Design review of a minibinder against a Lachnospiraceae RpiR-type protein

The target is an HTH RpiR-type domain-containing protein from Lachnospiraceae, and the sequence may cover just one domain. Its site spans helices and adjoining loops, rich in hydroxyl-bearing and basic side chains. All structures, gains, losses and neutral effects described here are computational estimates, not measurements.

Target sequence: MLLEKLQEHKNFTAHEKDVAEYILSHLDQISELSAGELAKASYTSKATVVRLSQKLGLNGFQDLKITLTAEINQKSGSINCLQTSR

Starting 92-residue binder: SDARVERLMNEFEIPIPEELYSPKAVELFKKYMRRMVLAKTKAEKERIKEEFKREIKKVASPEDAFDFMNEIEDFREVVVKDDAAMAAAANQ

Modelled complex:
């Protein structure tokens, strides 16, 4: 799971960890950010954002956003089903 | 030596999107990456990193220079970690 990989920091450099921690702290906002915007917000580089995405086995930052959003929605949907119905 | 330089640079360079940065800045970064791998001590690697940070400001926009200064710091970590791994293997 992508969230678990972001939490593990397996073989991440210091700046790759910074990107991962920003993503984990701002999960609801990531889909709205470009790679450049994420880099600026995390005080890293566009190259670091792309490199992290590739280390996670993904095809760049757009693929990361799609995969992450799908994973969050799956967890949120499961929690919503347990607590309330819409 | 040359194989190690190629391995470390290729593994790190692949995610640098050359279309996002000027060719002059990319060429300078590659030159300093090679020097970083070939440096014999941590003190030399630190000096090379600081020299690069000064030189990249001369050839890149402030935004791109900031990106490359982050990249050289991360690459220094990669090289130092590889040095430690090689030293540990040599002690076996």
């Amino acid at each position: 799971m992508l969230l678990e990989k972001l939490q593990e920091h397996k073989n991440f450099t210091a700046h790759e960890k910074d990107v991962a921690e920003y993503i984990l702290s701002h999960l609801d906002q990531i889909s709205e950010l470009s790679a450049g915007e994420l880099a600026k917000a995390s005080y890293t580089s566009k190259a670091t954002v792309v490199r992290l995405s590739q280390k996670l086995g993904l095809n760049g930052f757009q693929d990361l956003k799609i995969t992450l959003t799908a994973e969050i929605n799956q967890k949120s949907g499961s929690i919503n089903c347990l607590q309330t119905s819409r | 030596s040359d194989a190690r330089v190629e391995r470390l640079m290729n593994e790190f360079e692949i995610p640098i999107p050359e279309e996002l940065y000027s060719p002059k800045a990319v060429e300078l970064f590659k030159k300093y990456m090679r020097r970083m791998v070939l440096a014999k001590t941590k003190a030399e690697k630190e000096r090379i990193k600081e020299e690069f940070k000064r030189e990249i400001k001369k050839v890149a926009s402030p935004e791109d220079a900031f990106d490359f200064m982050n990249e050289i710091e991360d690459f220094r970590e990669v090289v130092v970690k590889d040095d430690a791994a090689m030293a540990a293997a040599a002690n076996q």

The binder's fifth helix supplies most of the polar contacts. Its Glu63 and Asp64 pair with target Lys40 and Lys46, while Glu71 and Asp74 share target Arg51. Binder Phe12, Pro15, Leu20 and Tyr21 add a packing surface along the target's Lys46 to Arg51 stretch. Each mutant is compared with the baseline, the best design so far, and every swap is in the binder.

1. Consider Leu20Phe/Glu71Asp/Asp74Pro, which is predicted to worsen binding. Phe20 adds contact with target Val50, but the shorter Asp71 no longer reaches the backbone of target Thr48. Pro74 gives up hydrogen bonds to target Thr13 and His15 and the salt bridge to Arg51, and may strain its helix. These losses probably outweigh the added packing.

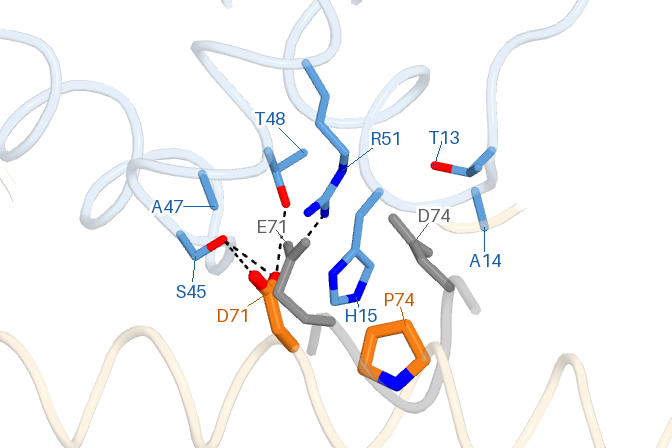
Glu71Asp/Asp74Pro near target Thr13, His15 and Arg51, with old side chains gray, new ones orange and target residues blue. Each close-up shows one of several predicted models, with close polar atoms joined by dashes; the text goes by what most predictions agree on, which may be fewer bonds.

2. Let's talk about Asp64Leu/Asn70Tyr/Glu77Lys. It is expected to hurt binding badly, and no reliable complex emerges. The original residues pair with target Lys46, hydrogen-bond to target His15 and engage the backbone of target Ala14, respectively. Any of the swaps could be responsible.

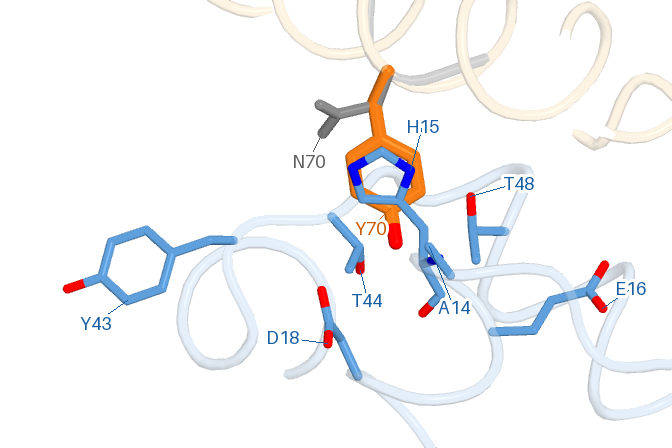
Asn70Tyr overlaid on the earlier pose, near target His15, Tyr43 and Thr44.

3. Phe66Glu is worth a look, because it impairs predicted binding. Phe66 rests against target Tyr43, whereas glutamate finds no lasting partner, and binder Asn70 and Glu73 each lose a contact with target His15. The aromatic ring may help seat this part of the helix.

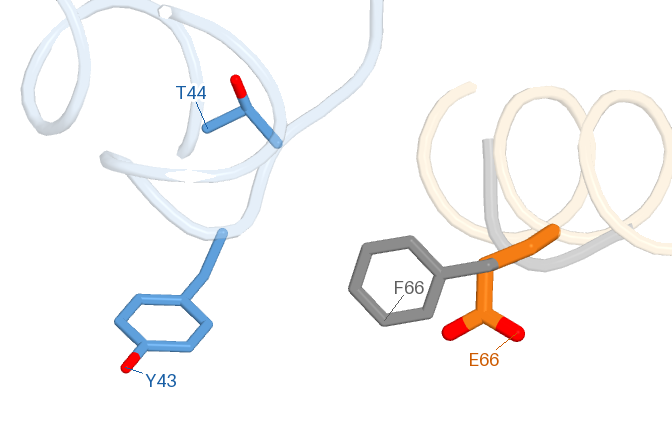
Phe66Glu beside target Tyr43 and Thr44.

4. With Glu77Lys alone, the binder is predicted to be far looser than the baseline and cannot be placed with confidence. Glu77 hydrogen-bonds to the backbone of target Ala14, presumably as an acceptor, a role lysine cannot fill. This swap could account for mutant 2, leaving its companions unjudged.

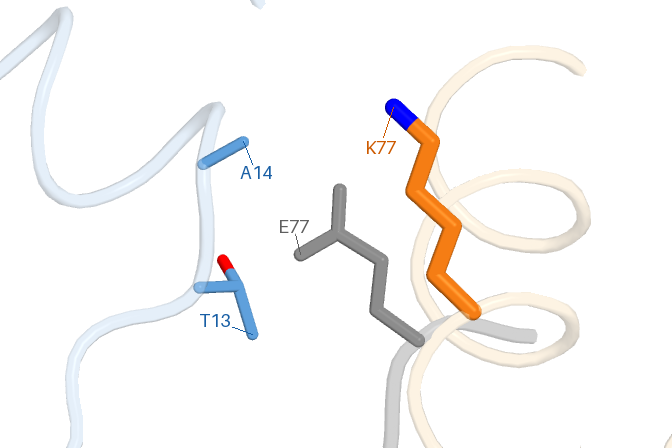
Glu77Lys beside target Thr13 and Ala14.

5. Asp74Gln renders the binder much weaker in modelled binding, with no dependable pose. Asp74 hydrogen-bonds to target Thr13 and His15 and pairs with Arg51. A longer, neutral amide probably fits this network poorly, even though it removes a like charge near target Glu16.

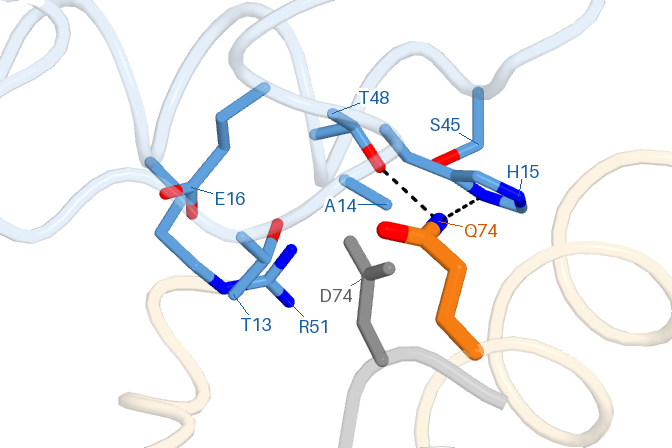
Asp74Gln among target Thr13, His15, Glu16 and Arg51.

6. Consider Ile16Asn, which greatly improves predicted binding and becomes the baseline. Ile16 only grazes target Ala47, and Asn16 has no stable target contact. Binder Ile14 now meets target Ala47, while Asp74 loses its salt bridge to target Arg51. These changes do not explain so large a gain.

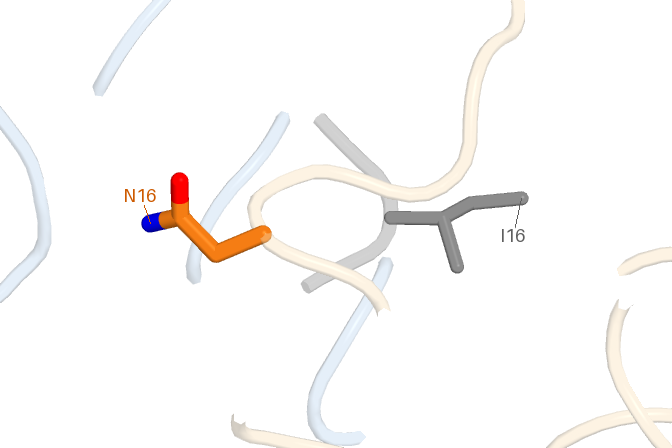
Ile16Asn, with the old binder overlaid on the new pose and no target residue close enough to draw.

7. Let's talk about Leu20Met. It leaves computed binding about the same, so leucine stays. Both side chains lie against target Lys46, suggesting that either suits the lysine's aliphatic stem. Elsewhere, binder Pro15 trades target Ala47 for Gln54, and binder Asn70 loses hydrogen bonds to the target backbone.

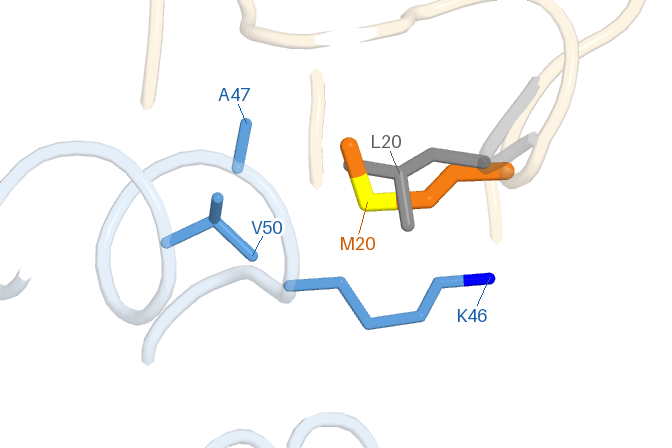
Leu20Met beside target Lys46, Ala47 and Val50.

8. Lys24Glu/Met36Ile/Lys49Ala is worth a look, because it sharply impairs predicted binding. These positions, in the binder's third and fourth helices, make no consistent target contact before or after. Binder Asn70 loses hydrogen bonds to target His15 and Thr44, so an indirect effect through the fold is possible, but the cause is unclear.

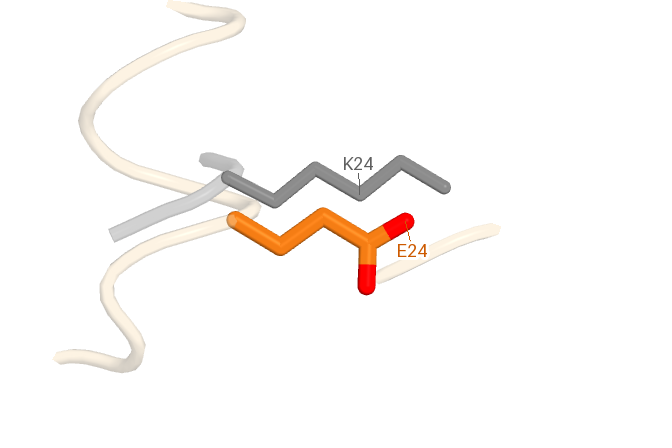
Lys24Glu, with no target residue near enough to show.

9. With Phe12Tyr/Glu63Leu/Glu73Lys, binding is expected to be far looser than the baseline's. Tyr12 keeps the packing against target Arg51, but Leu63 forfeits the salt bridge to target Lys40, and Lys73 loses a marginal contact with target His15. Removing two acids and adding a base plausibly suits this positively charged site poorly.

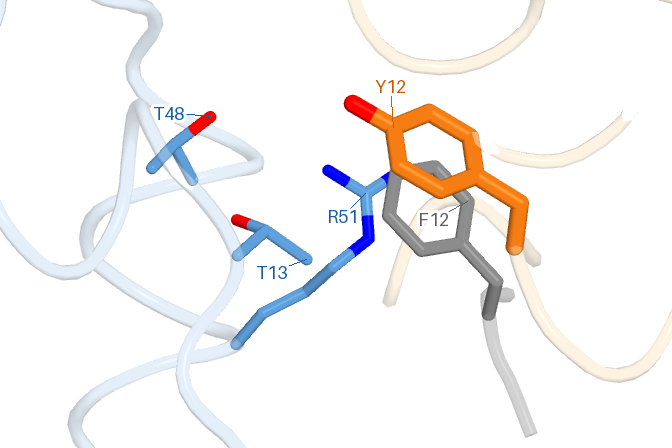
Phe12Tyr near target Thr13, Thr48 and Arg51.

10. Asn16Ile/Asn70Lys/Ala87Glu renders the binder stronger in predicted binding, and all three swaps carry forward. Lys70 still lies against target His15 and Thr44 and bonds to the Tyr43 backbone, whose carbonyl would suit its amine. Binder Glu73 gains a hydrogen bond to target His15 as positions 70 and 74 lose theirs to that side chain. Neither Ile16 nor Glu87 steadily contacts the target. No swap can be credited alone, and the return of isoleucine shows that Asn16 is dispensable in this combination.

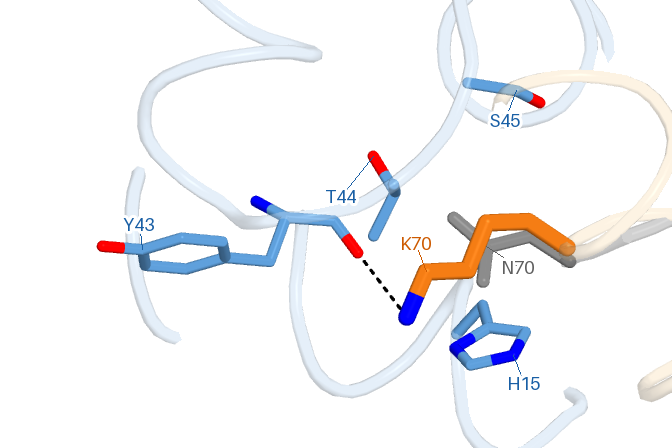
Asn70Lys beside target His15, Tyr43 and Thr44.

11. Consider Pro15Asp, which worsens modelled binding. Proline, in the second helix, sits against target Ala47 and Arg51, and aspartate holds neither contact. Compact nonpolar packing seems more useful here than another acid.

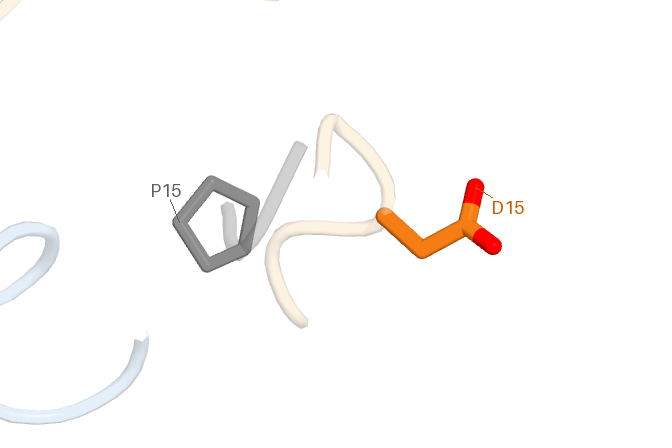
Pro15Asp, with the old binder overlaid on the new pose and no target residue within drawing range.

12. Let's talk about Phe12Met/Glu71Gln/Glu73Gln. It is predicted to hurt binding severely and yields no trustworthy pose. The swaps remove both the ring and a negative charge that meet target Arg51, and neutralize a partner of target His15. Losing the Glu71 salt bridge is a plausible cause, though it is not tested alone.

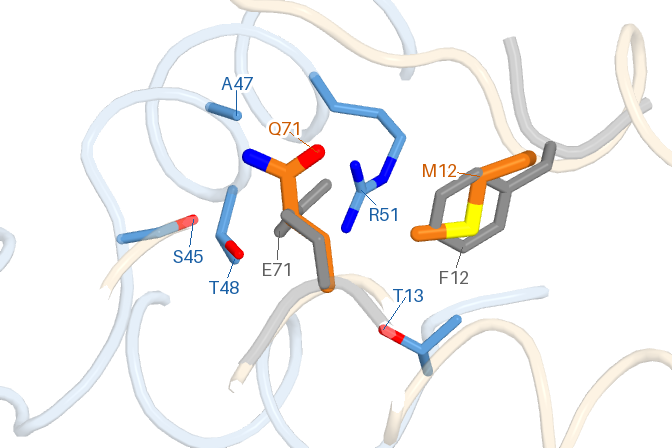
Glu71Gln/Phe12Met overlaid on the earlier pose, near target Ser45, Thr48 and Arg51.

13. Pro17Phe/Leu38Met/Lys81Glu is worth a look, because it improves predicted binding and becomes the baseline. Phe17 covers target Ala47, where proline made no stable contact, and binder Ile16 now settles against target Val50, Arg51 and Gln54. Binder Glu77 loses its bond to target Ala14. Broader packing by the second helix may explain the gain, although Met38 and Glu81 could contribute without a direct contact.

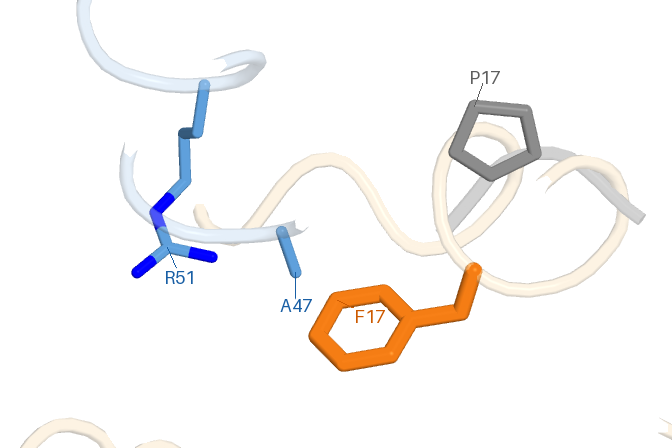
Pro17Phe beside target Ala47 and Arg51.

14. With Phe66Leu/Lys70Arg/Glu73Lys, computed binding is far looser than the baseline's. Arg70 adds contacts with target His15, Tyr43 and Thr44, but Leu66 loses target Tyr43, and Lys73 only brushes target His15 where glutamate made a hydrogen bond. Both losses echo earlier mutants and may outweigh anything arginine offers.

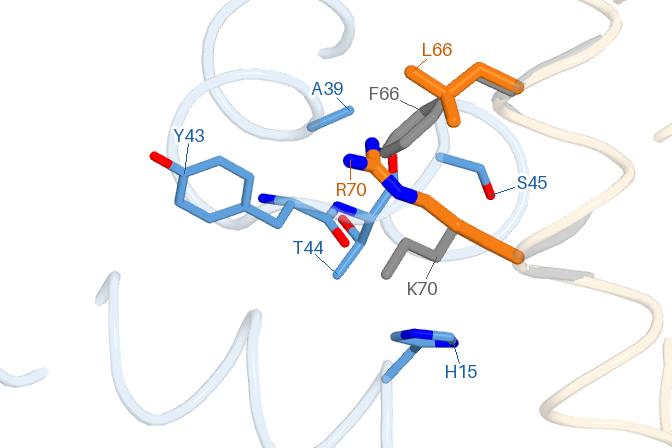
Lys70Arg/Phe66Leu near target His15, Tyr43 and Thr44.

15. Phe12Leu/Glu71Met/Glu73Asp renders the binder much weaker in predicted binding, without a credible docked structure. Methionine cannot reproduce Glu71's polar bonds to target Ser45, Thr48 and Arg51. Losing the ring at binder position 12 and shortening the acid at 73 may add to the cost.

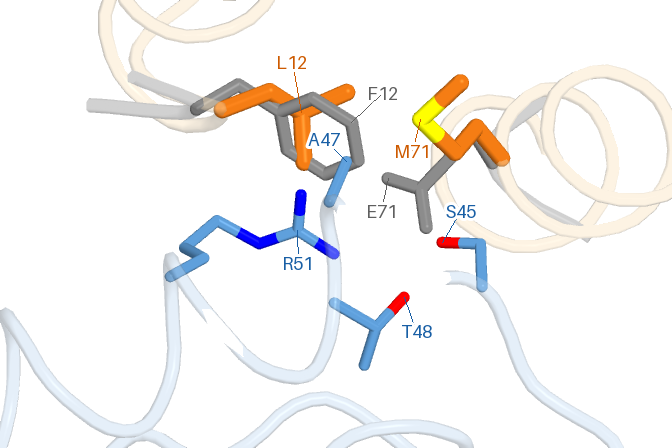
Glu71Met/Phe12Leu near target Ser45, Thr48 and Arg51.

16. Consider Glu13Val/Phe17Glu/Glu71Asp, which is expected to worsen binding. Val13, in a loop, loses contact with target Arg51, and Glu17 with target Ala47. Asp71 keeps its bonds to target Ser45 and Arg51 but lets go of Thr48. As in mutant 1, reach may matter alongside charge.

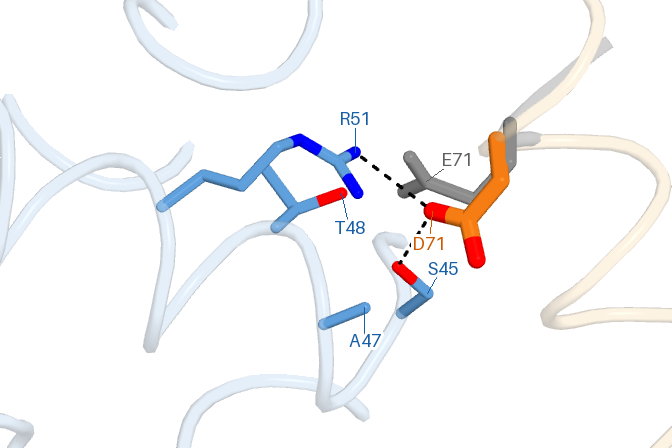
Glu71Asp beside target Ser45, Ala47, Thr48 and Arg51.

17. Let's talk about Phe12Tyr/Phe17Ala/Tyr21Ile. It greatly hurts predicted binding and leaves the pose uncertain. In the baseline, Phe17 and Tyr21 both cover target Ala47, and Tyr21 also hydrogen-bonds to its backbone. Removing both rings probably dismantles this patch, while the effect of Tyr12 cannot be separated.

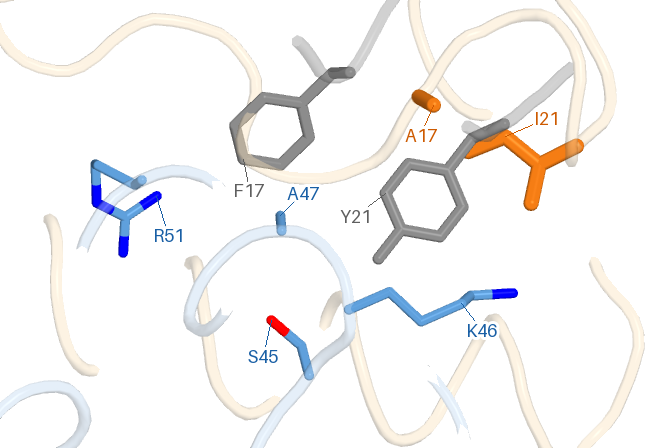
Tyr21Ile/Phe17Ala overlaid on the earlier pose, near target Lys46 and Ala47.

The best design is mutant 13, which differs from the start by Pro17Phe/Leu38Met/Asn70Lys/Lys81Glu/Ala87Glu. It is predicted to bind far better than the starting binder, with a confidently modelled interface.

Final sequence: SDARVERLMNEFEIPIFEELYSPKAVELFKKYMRRMVMAKTKAEKERIKEEFKREIKKVASPEDAFDFMKEIEDFREVVVEDDAAMEAAANQ

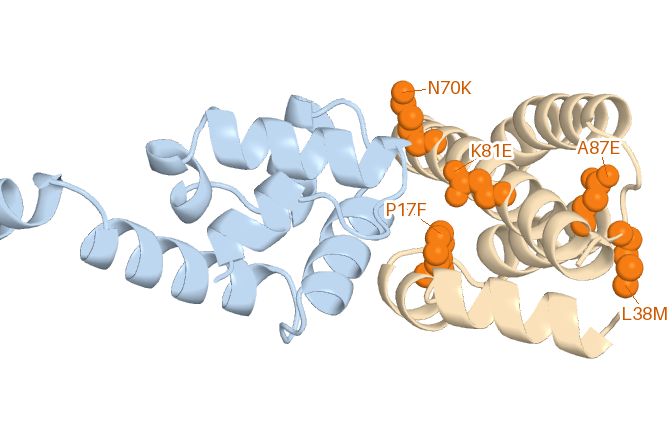
The final complex, with the target pale blue, the binder pale orange and side chains that differ from the start as orange spheres.

For this target, the predictions favor an acidic helix beside a hydrophobic patch. On the helix, they favor Glu71 reaching target Ser45, Thr48 and Arg51, Asp74 meeting target Thr13 and His15, and an aromatic Phe66 against target Tyr43. The best design also keeps acids at 63 and 64 opposite the target's lysines, Asp67 at the backbone of target Lys46, and Lys70 and Glu73 beside target His15. In the patch, they favor Pro15, a nonpolar residue such as leucine or methionine at 20 and, on evidence from combined swaps, rings at 12, 17 and 21 around target Ala47 and Arg51.

The predictions disfavor lysine at binder position 77, glutamine at 74, and acids replacing Pro15 or Phe66. Every combination that shortens or neutralizes Glu71, or replaces Glu73, also fares worse, and even swaps away from the interface can carry a large predicted cost.